Substitutions in a minibinder against an NlpC/P60 domain-containing protein

A binder at this site had to cover nonpolar and aromatic side chains while accommodating nearby carboxylates and exposed loop backbone, groups that are costly to strip of water without supplying a partner. The target was an NlpC/P60 domain-containing protein from the Terrabacteria group, and the starting design was a 79-residue minibinder that met it through helices 1 and 3.

Target sequence: MDYQPYVQKAIGWAKQQLESSDYCFLCLAFVEDAYEKSNGIEIFGGSTATESAELYAVLRGAGVPPPGAFVFYDWTGTIHGVTKNWGHVGLSCGDGKIIHAWGKVREDDYLAVEQLEAPPGSTPPRYIGWVGVERILQGHRGGNLPHDS

Starting binder sequence: DRELIEGLARMIRHFLEKLRRYGVADDPAVQRLRAEFREAIEKRDLESLQRLAATALALYAILKKARKEEHEEEEERRQ

Co-folded model of the target and the binder:
């Protein structure tokens, strides 16, 4: 299967969201929407970035993330009054940059993310690895969601 | 706290939209969530919004897991 069109659409969609605050607290939803909304598909990750990293069996130290990869980090912070490792995730552009929701949608070098200022009471994000488009789209459901248009 | 309230509201709206796209908007639990969310936003009730965000995530997680399992069962039957 040729995944290049899926990747190109996802990255293009993500770049259109730069500076948006619509995905605050929703880093996983952001990268999943990049594929789902731009391609009209459903993908089956976890409910948090940490759960998705575990589900995808993300590997540390796998080189520069290829285009369209999900790039995962550990991050402990407070969302809806619950403090735990929610994780963090971004969408790889393939040149060492990711597009990710960190407060607002921004573009950063994937390793420079570890140096971002962490919110009070939270940990800095720590890079753990990436998963490629072939795994992300494994078993995806295409088709006619009620509001594809 | 204004930014936190707005962030929680965006989070809850996002999950409500996902639940709608998955075809369960008429589920009684989803309708209660929508009604309680509307009231909590109107009152700027932070404690309720935190509880409702947790509820929205839990409903979404349950639905996402169920859809994943249904899809995996369909794939197994094709083999």
């Amino acid at each position: 299967m040729d995944y290049q069109p899926y990747v190109q659409k996802a990255i293009g969609w993500a770049k259109q969201q730069l500076e948006s605050s619509d995905y605050c607290f929703l880093c996983l939803a952001f990268v999943e929407d990049a594929y789902e909304k731009s391609n009209g598909i459903e993908i089956f990750g976890g409910s948090t970035a940490t759960e998705s990293a575990e589900l995808y069996a993300v590997l540390r130290g796998a080189g520069v993330p290829p285009p369209g990869a999900f790039v995962f980090y550990d991050w402990t912070g407070t969302i809806h009054g619950v403090t735990k490792n929610w994780g963090h995730v971004g969408l790889s552009c393939g040149d060492g940059k990711i597009i990710h929701a960190w407060g607002k949608v921004r573009e950063d070098d994937y390793l420079a993310v570890e140096q971002l200022e962490a919110p009070p009471g939270s940990t800095p994000p720590r890079y753990i690895g990436w998963v490629g488009v072939e795994r992300i789209l494994q078993g995806h459901r295409g088709g006619n969601l009620p509001h594809d248009s | 706290d204004r930014e936190l309230i707005e962030g929680l509201a965006r989070m809850i709206r996002h999950f409500l939209e996902k639940l709608r796209r998955y075809g369960v908007a008429d589920d009684p639990a989803v309708q209660r969530l929508r009604a309680e969310f509307r009231e909590a936003i109107e009152k700027r009730d932070l404690e309720s919004l935190q509880r409702l965000a947790a509820t929205a995530l839990a409903l979404y997680a349950i639905l996402k897991k169920a859809r994943k399992e249904e899809h995996e069962e369909e794939e197994e039957r094709r083999q």

All structures and binding effects were computed, not measured. Each substitution was made in the running best binder and was carried forward only where stated.

Trial 1. M11R replaced a helix 1 methionine that lay against target Leu26, Ile79 and His80. Predicted binding was far worse than for the starting design. The complex could not be modelled reliably, possibly because a charge was poorly tolerated in this largely nonpolar patch.

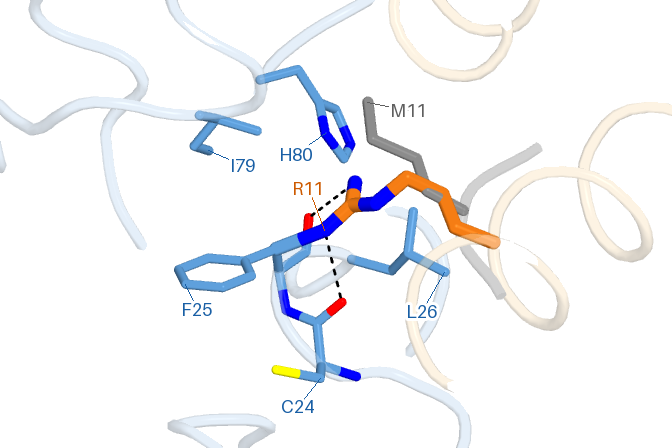
M11R, with the old side chain in gray, the new one in orange and target residues, including Leu26, Ile79 and His80, in blue. Dashes in these pictures mark polar contacts in a single prediction; the text follows the consensus of the predictions, so the two can differ.

Trial 2. H14E changed a helix 1 histidine resting on target Leu26 and Ala29. The predicted binding outlook was strongly negative, and no dependable binding geometry emerged. A carboxylate probably suited neither these nonpolar neighbors nor the nearby target Asp33.

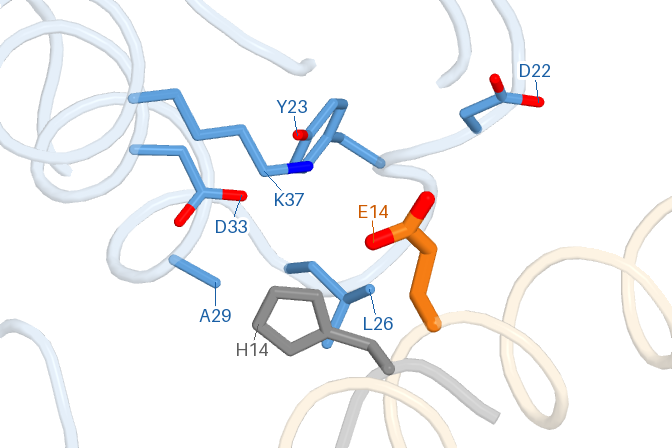
H14E with target Leu26, Ala29 and Asp33.

Trial 3. R67L replaced a helix 3 arginine that formed a salt bridge with target Glu42 while lying near the like-charged target Arg141. Predicted binding strength was far lower than for the running best. The binder's placement became uncertain, suggesting that the ion pair had outweighed any repulsion.

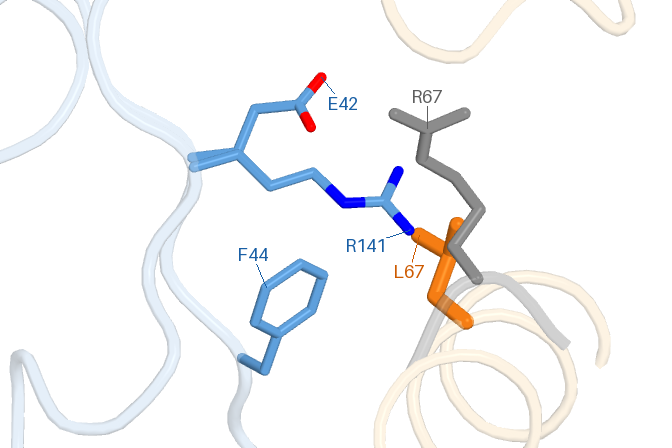
R67L with target Glu42, Phe44 and Arg141.

Trial 4. L57H exchanged a helix 3 leucine in contact with target Trp86. It pushed predicted binding upward and was carried forward. The histidine kept that contact and hydrogen-bonded to target His80 and the target Ser47 backbone, while binder Met11 reached target Phe25 and binder Tyr60 met Ser47. A ring able both to pack and to hydrogen-bond probably suited this partly polar surface.

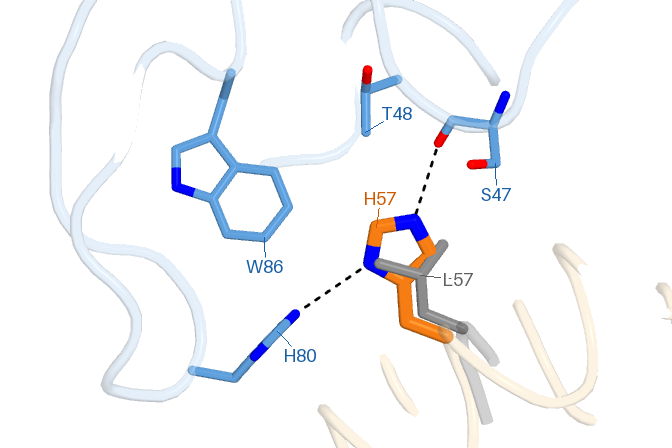
L57H with target Ser47, His80 and Trp86.

Trial 5. A54I enlarged a helix 3 alanine lying against target His80. The substitution was predicted to destabilize the complex. Isoleucine additionally reached target Val82, but binder Gln50 lost contact with His80, so the added bulk may have disturbed the fit against this loop.

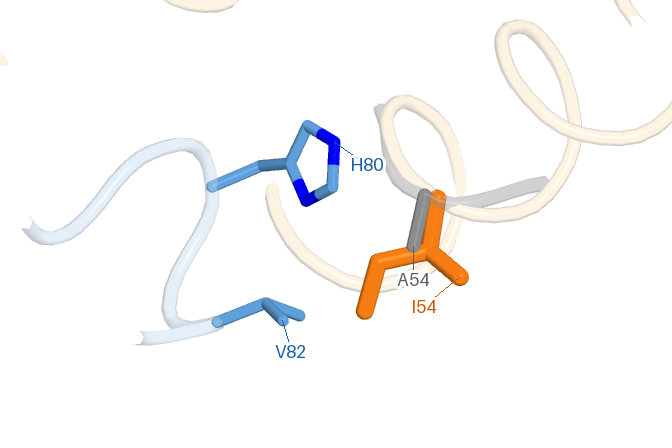
A54I with target His80 and Val82.

Trial 6. A61R replaced a helix 3 alanine that only grazed target Ser47. Relative to the running best, computed binding was worse. Arginine hydrogen-bonded to Ser47 and formed a salt bridge with target Glu51, gains that left the decline unexplained.

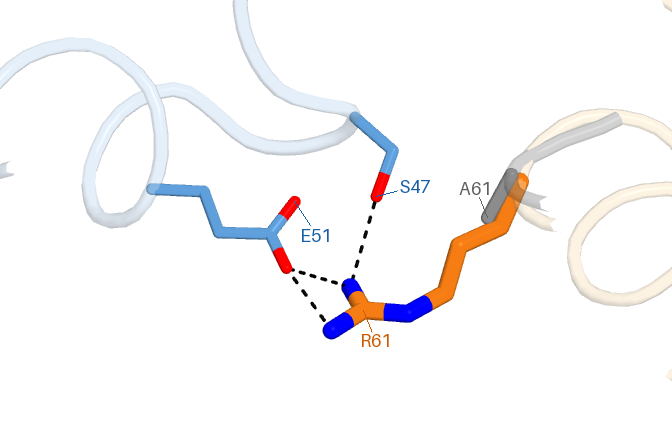
A61R with target Ser47 and Glu51.

Trial 7. G23I added a side chain to a loop glycine in marginal contact with target Pro146. The expected effect on binding was neutral. Isoleucine found no consistent partner. New polar contacts from binder Arg21 and Tyr22 may have offset packing lost by binder Tyr60 and Lys64.

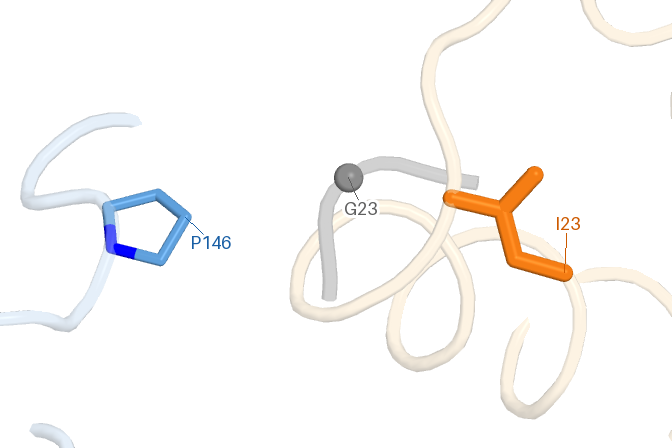
G23I with target Pro146.

Trial 8. Y22N shortened a helix 1 tyrosine that brushed target Glu42 and Pro146. Modelled binding strength fell far below that of the running best. Asparagine still grazed Glu42, and binder His71 lost its packing against target Arg141. These small changes did not account for so large a drop.

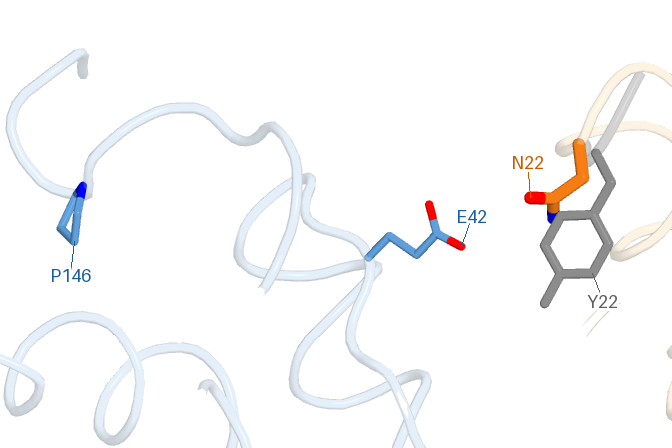
Y22N with target Glu42 and Pro146.

Trial 9. F15Y added a hydroxyl to a helix 1 phenylalanine resting on target Leu26. It moved predicted binding upward and joined L57H in the running best. The ring stayed on Leu26, binder Arg21 gained salt bridges to target Asp33 and Glu36, and binder Tyr22 hydrogen-bonded to Glu36. Losses included the hydrogen bond from binder His57 to target His80. Since the hydroxyl had no evident target partner, the benefit may have been indirect.

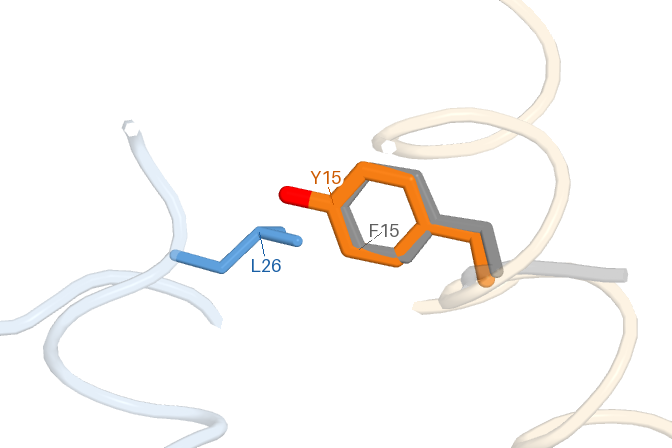
F15Y with target Leu26.

Trial 10. R21Y replaced a helix 1 arginine that paired with target Asp33 and Glu36, lay near target Lys37, and contacted target Leu145 and the His147 backbone. The predicted outcome was a less stable complex. Tyrosine settled on target Pro146 instead, and binder Tyr60 lost contact with target Glu32 and Ser47. The bulky ring may have shifted how the binder sat.

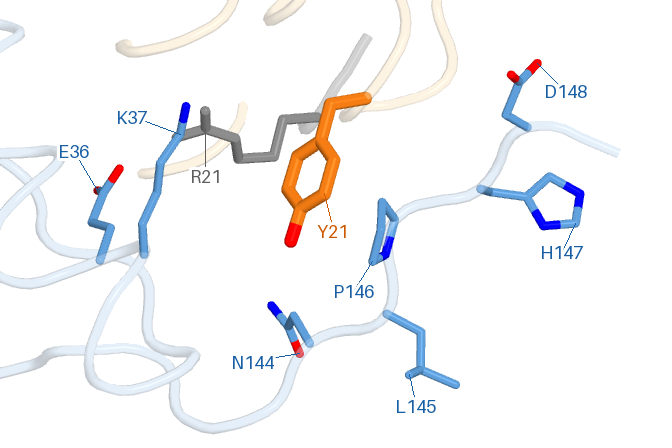
R21Y with target Glu36, Lys37, Leu145, Pro146 and His147.

Trial 11. H14R changed the helix 1 histidine, which at this stage touched target Leu26. Predicted binding was worse than for the running best. Arginine formed a salt bridge with target Asp22 and lay against target Tyr23 and Leu26, but approached the positive target Lys37. Together with H14E, this suggested that neither charge suited the position.

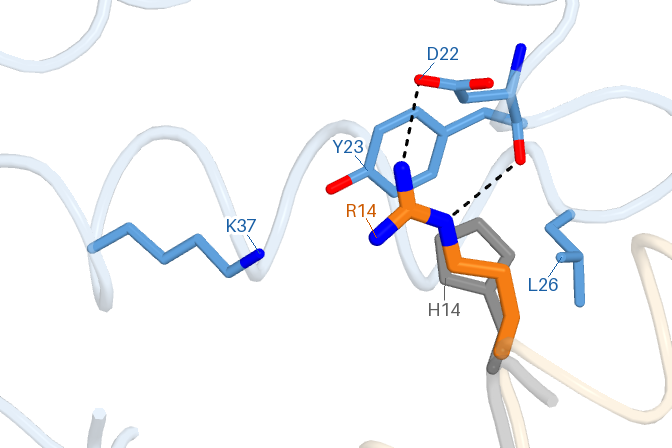
H14R with target Asp22, Tyr23, Leu26 and Lys37.

Trial 12. E70Q neutralized a helix 3 glutamate that had no persistent target contact. The computed binding outlook was essentially unchanged. Glutamine likewise found no partner, and the hydrogen bond from binder Tyr60 to target Glu32 disappeared at little apparent cost.

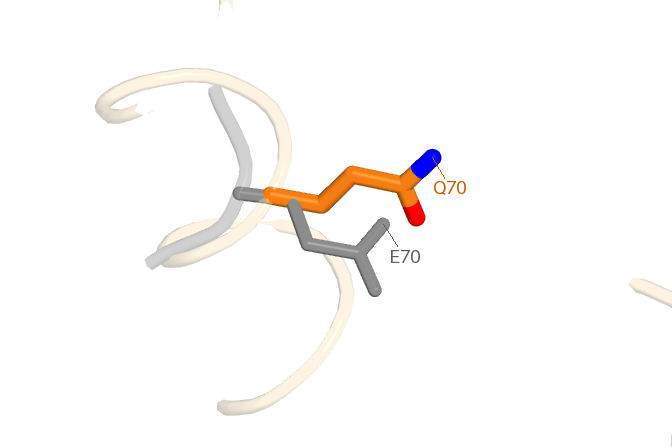
E70Q, with no target residue near enough to draw.

Trial 13. R21Q removed the charge from the helix 1 arginine that bridged to target Asp33 and Glu36. Predicted binding strength was about level with the running best. Glutamine retained only the packing against target Leu145. The salt bridges therefore appeared dispensable, and their loss alone was unlikely to explain R21Y.

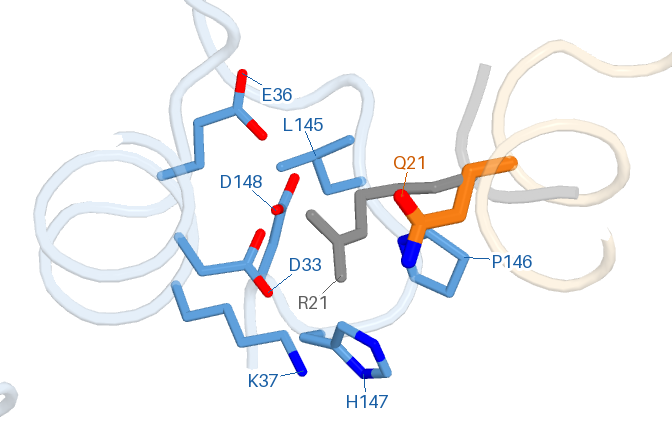
R21Q with target Asp33, Glu36 and Leu145.

Trial 14. E76G replaced a glutamate near the end of helix 3 that made no lasting contact with the target. It pushed predicted binding downward. Glycine made no lasting contact either, and the only loss, the bond from binder Tyr60 to target Glu32, had been tolerated with E70Q. Glycine's low helix propensity offered a more plausible explanation.

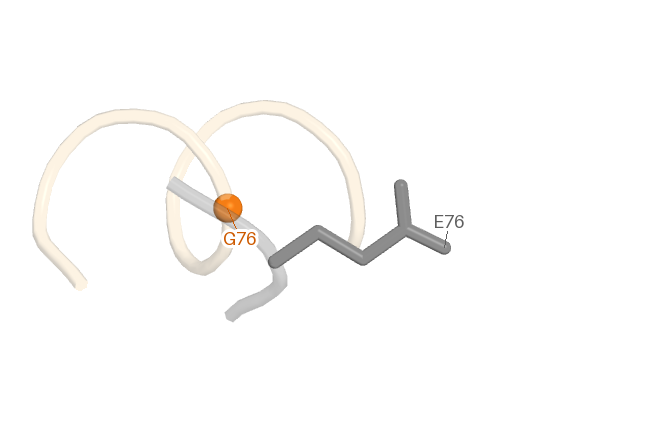
E76G, with no target residue within drawing range.

Trial 15. K64Y replaced a helix 3 lysine that paired with target Glu32, hydrogen-bonded to the target Ile43 backbone and lay along target Gly45 and Gly46. The substitution was predicted to destabilize the complex severely, and no reliable arrangement was obtained. A rigid, neutral ring presumably could not stand in for a slender cation at this loop.

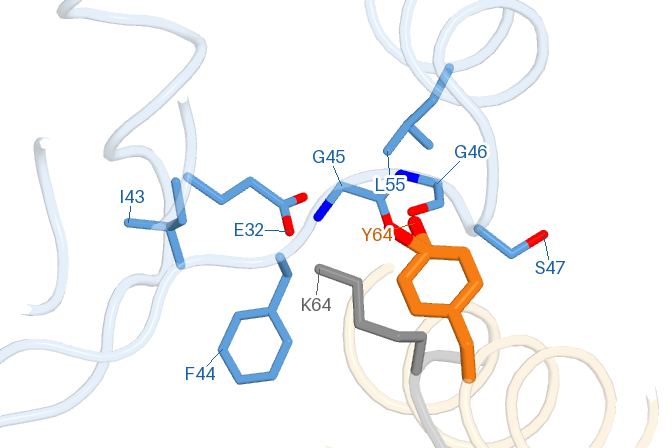
K64Y with target Glu32, Ile43, Gly45 and Gly46.

Trial 16. A54F placed a ring at the helix 3 alanine, by then only lightly touching target His80. Computed binding was worse than for the running best. Phenylalanine contacted target His80 and Val82, while binder His71 lost a hydrogen bond to the target Gln138 backbone. As with A54I, extra bulk may have displaced the helix.

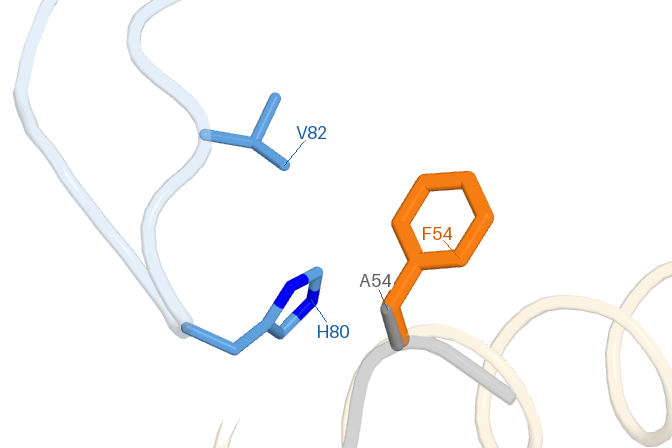
A54F with target His80 and Val82.

Trial 17. H14Y exchanged the helix 1 histidine on target Leu26 for a larger ring. The predicted binding outlook was positive, and the substitution was kept. Tyrosine contacted target Tyr23, Leu26, Ala29 and Asp33 and hydrogen-bonded to Asp33, while binder Arg21 gave up its bridges to target Asp33 and Glu36. The neutral ring probably covered the nonpolar surface while its hydroxyl satisfied the adjacent carboxylate.

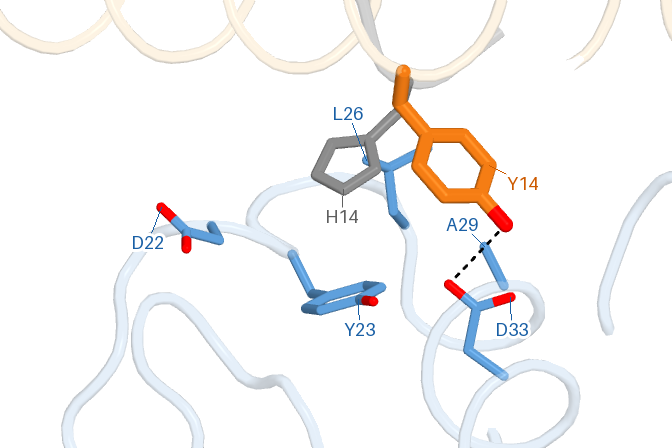
H14Y with target Tyr23, Leu26, Ala29 and Asp33.

The best design overall combined L57H, F15Y and H14Y. Its interface was modelled with confidence, and its predicted binding was far better than that of the starting design.

Final binder sequence: DRELIEGLARMIRYYLEKLRRYGVADDPAVQRLRAEFREAIEKRDLESLQRLAATAHALYAILKKARKEEHEEEEERRQ

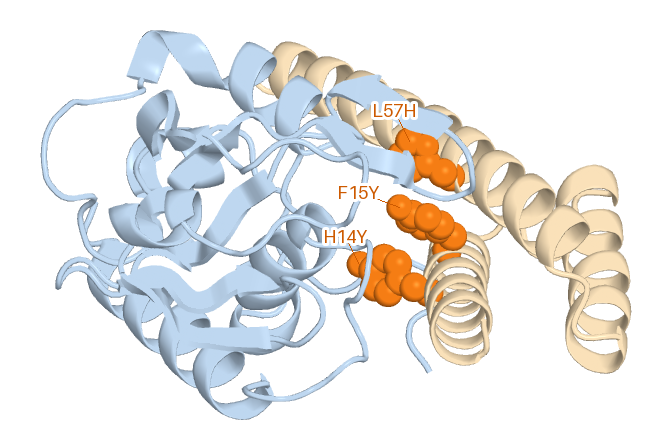
The final complex, with the target in pale blue, the binder in pale orange and the side chains that differ from the start as orange spheres.

On binder helix 1, the predictions favored nonpolar Met11 against target Leu26, Ile79 and His80, with tyrosines at positions 14 and 15 also covering Leu26 and the first of them bonding to target Asp33. They also favored keeping binder Tyr22, for unclear reasons, while position 21 accepted arginine or glutamine. On helix 3, they favored a small Ala54, a hydrogen-bonding His57 beside target Ser47, and the cations Lys64 and Arg67 opposite target Glu32 and Glu42. They disfavored arginine at binder positions 11 and 61, either charge at 14, tyrosine at 21, bulk at 54 and glycine at 76. Added salt bridges did not ensure better predicted binding, and every gain came from a ring that combined a packing surface with a polar group.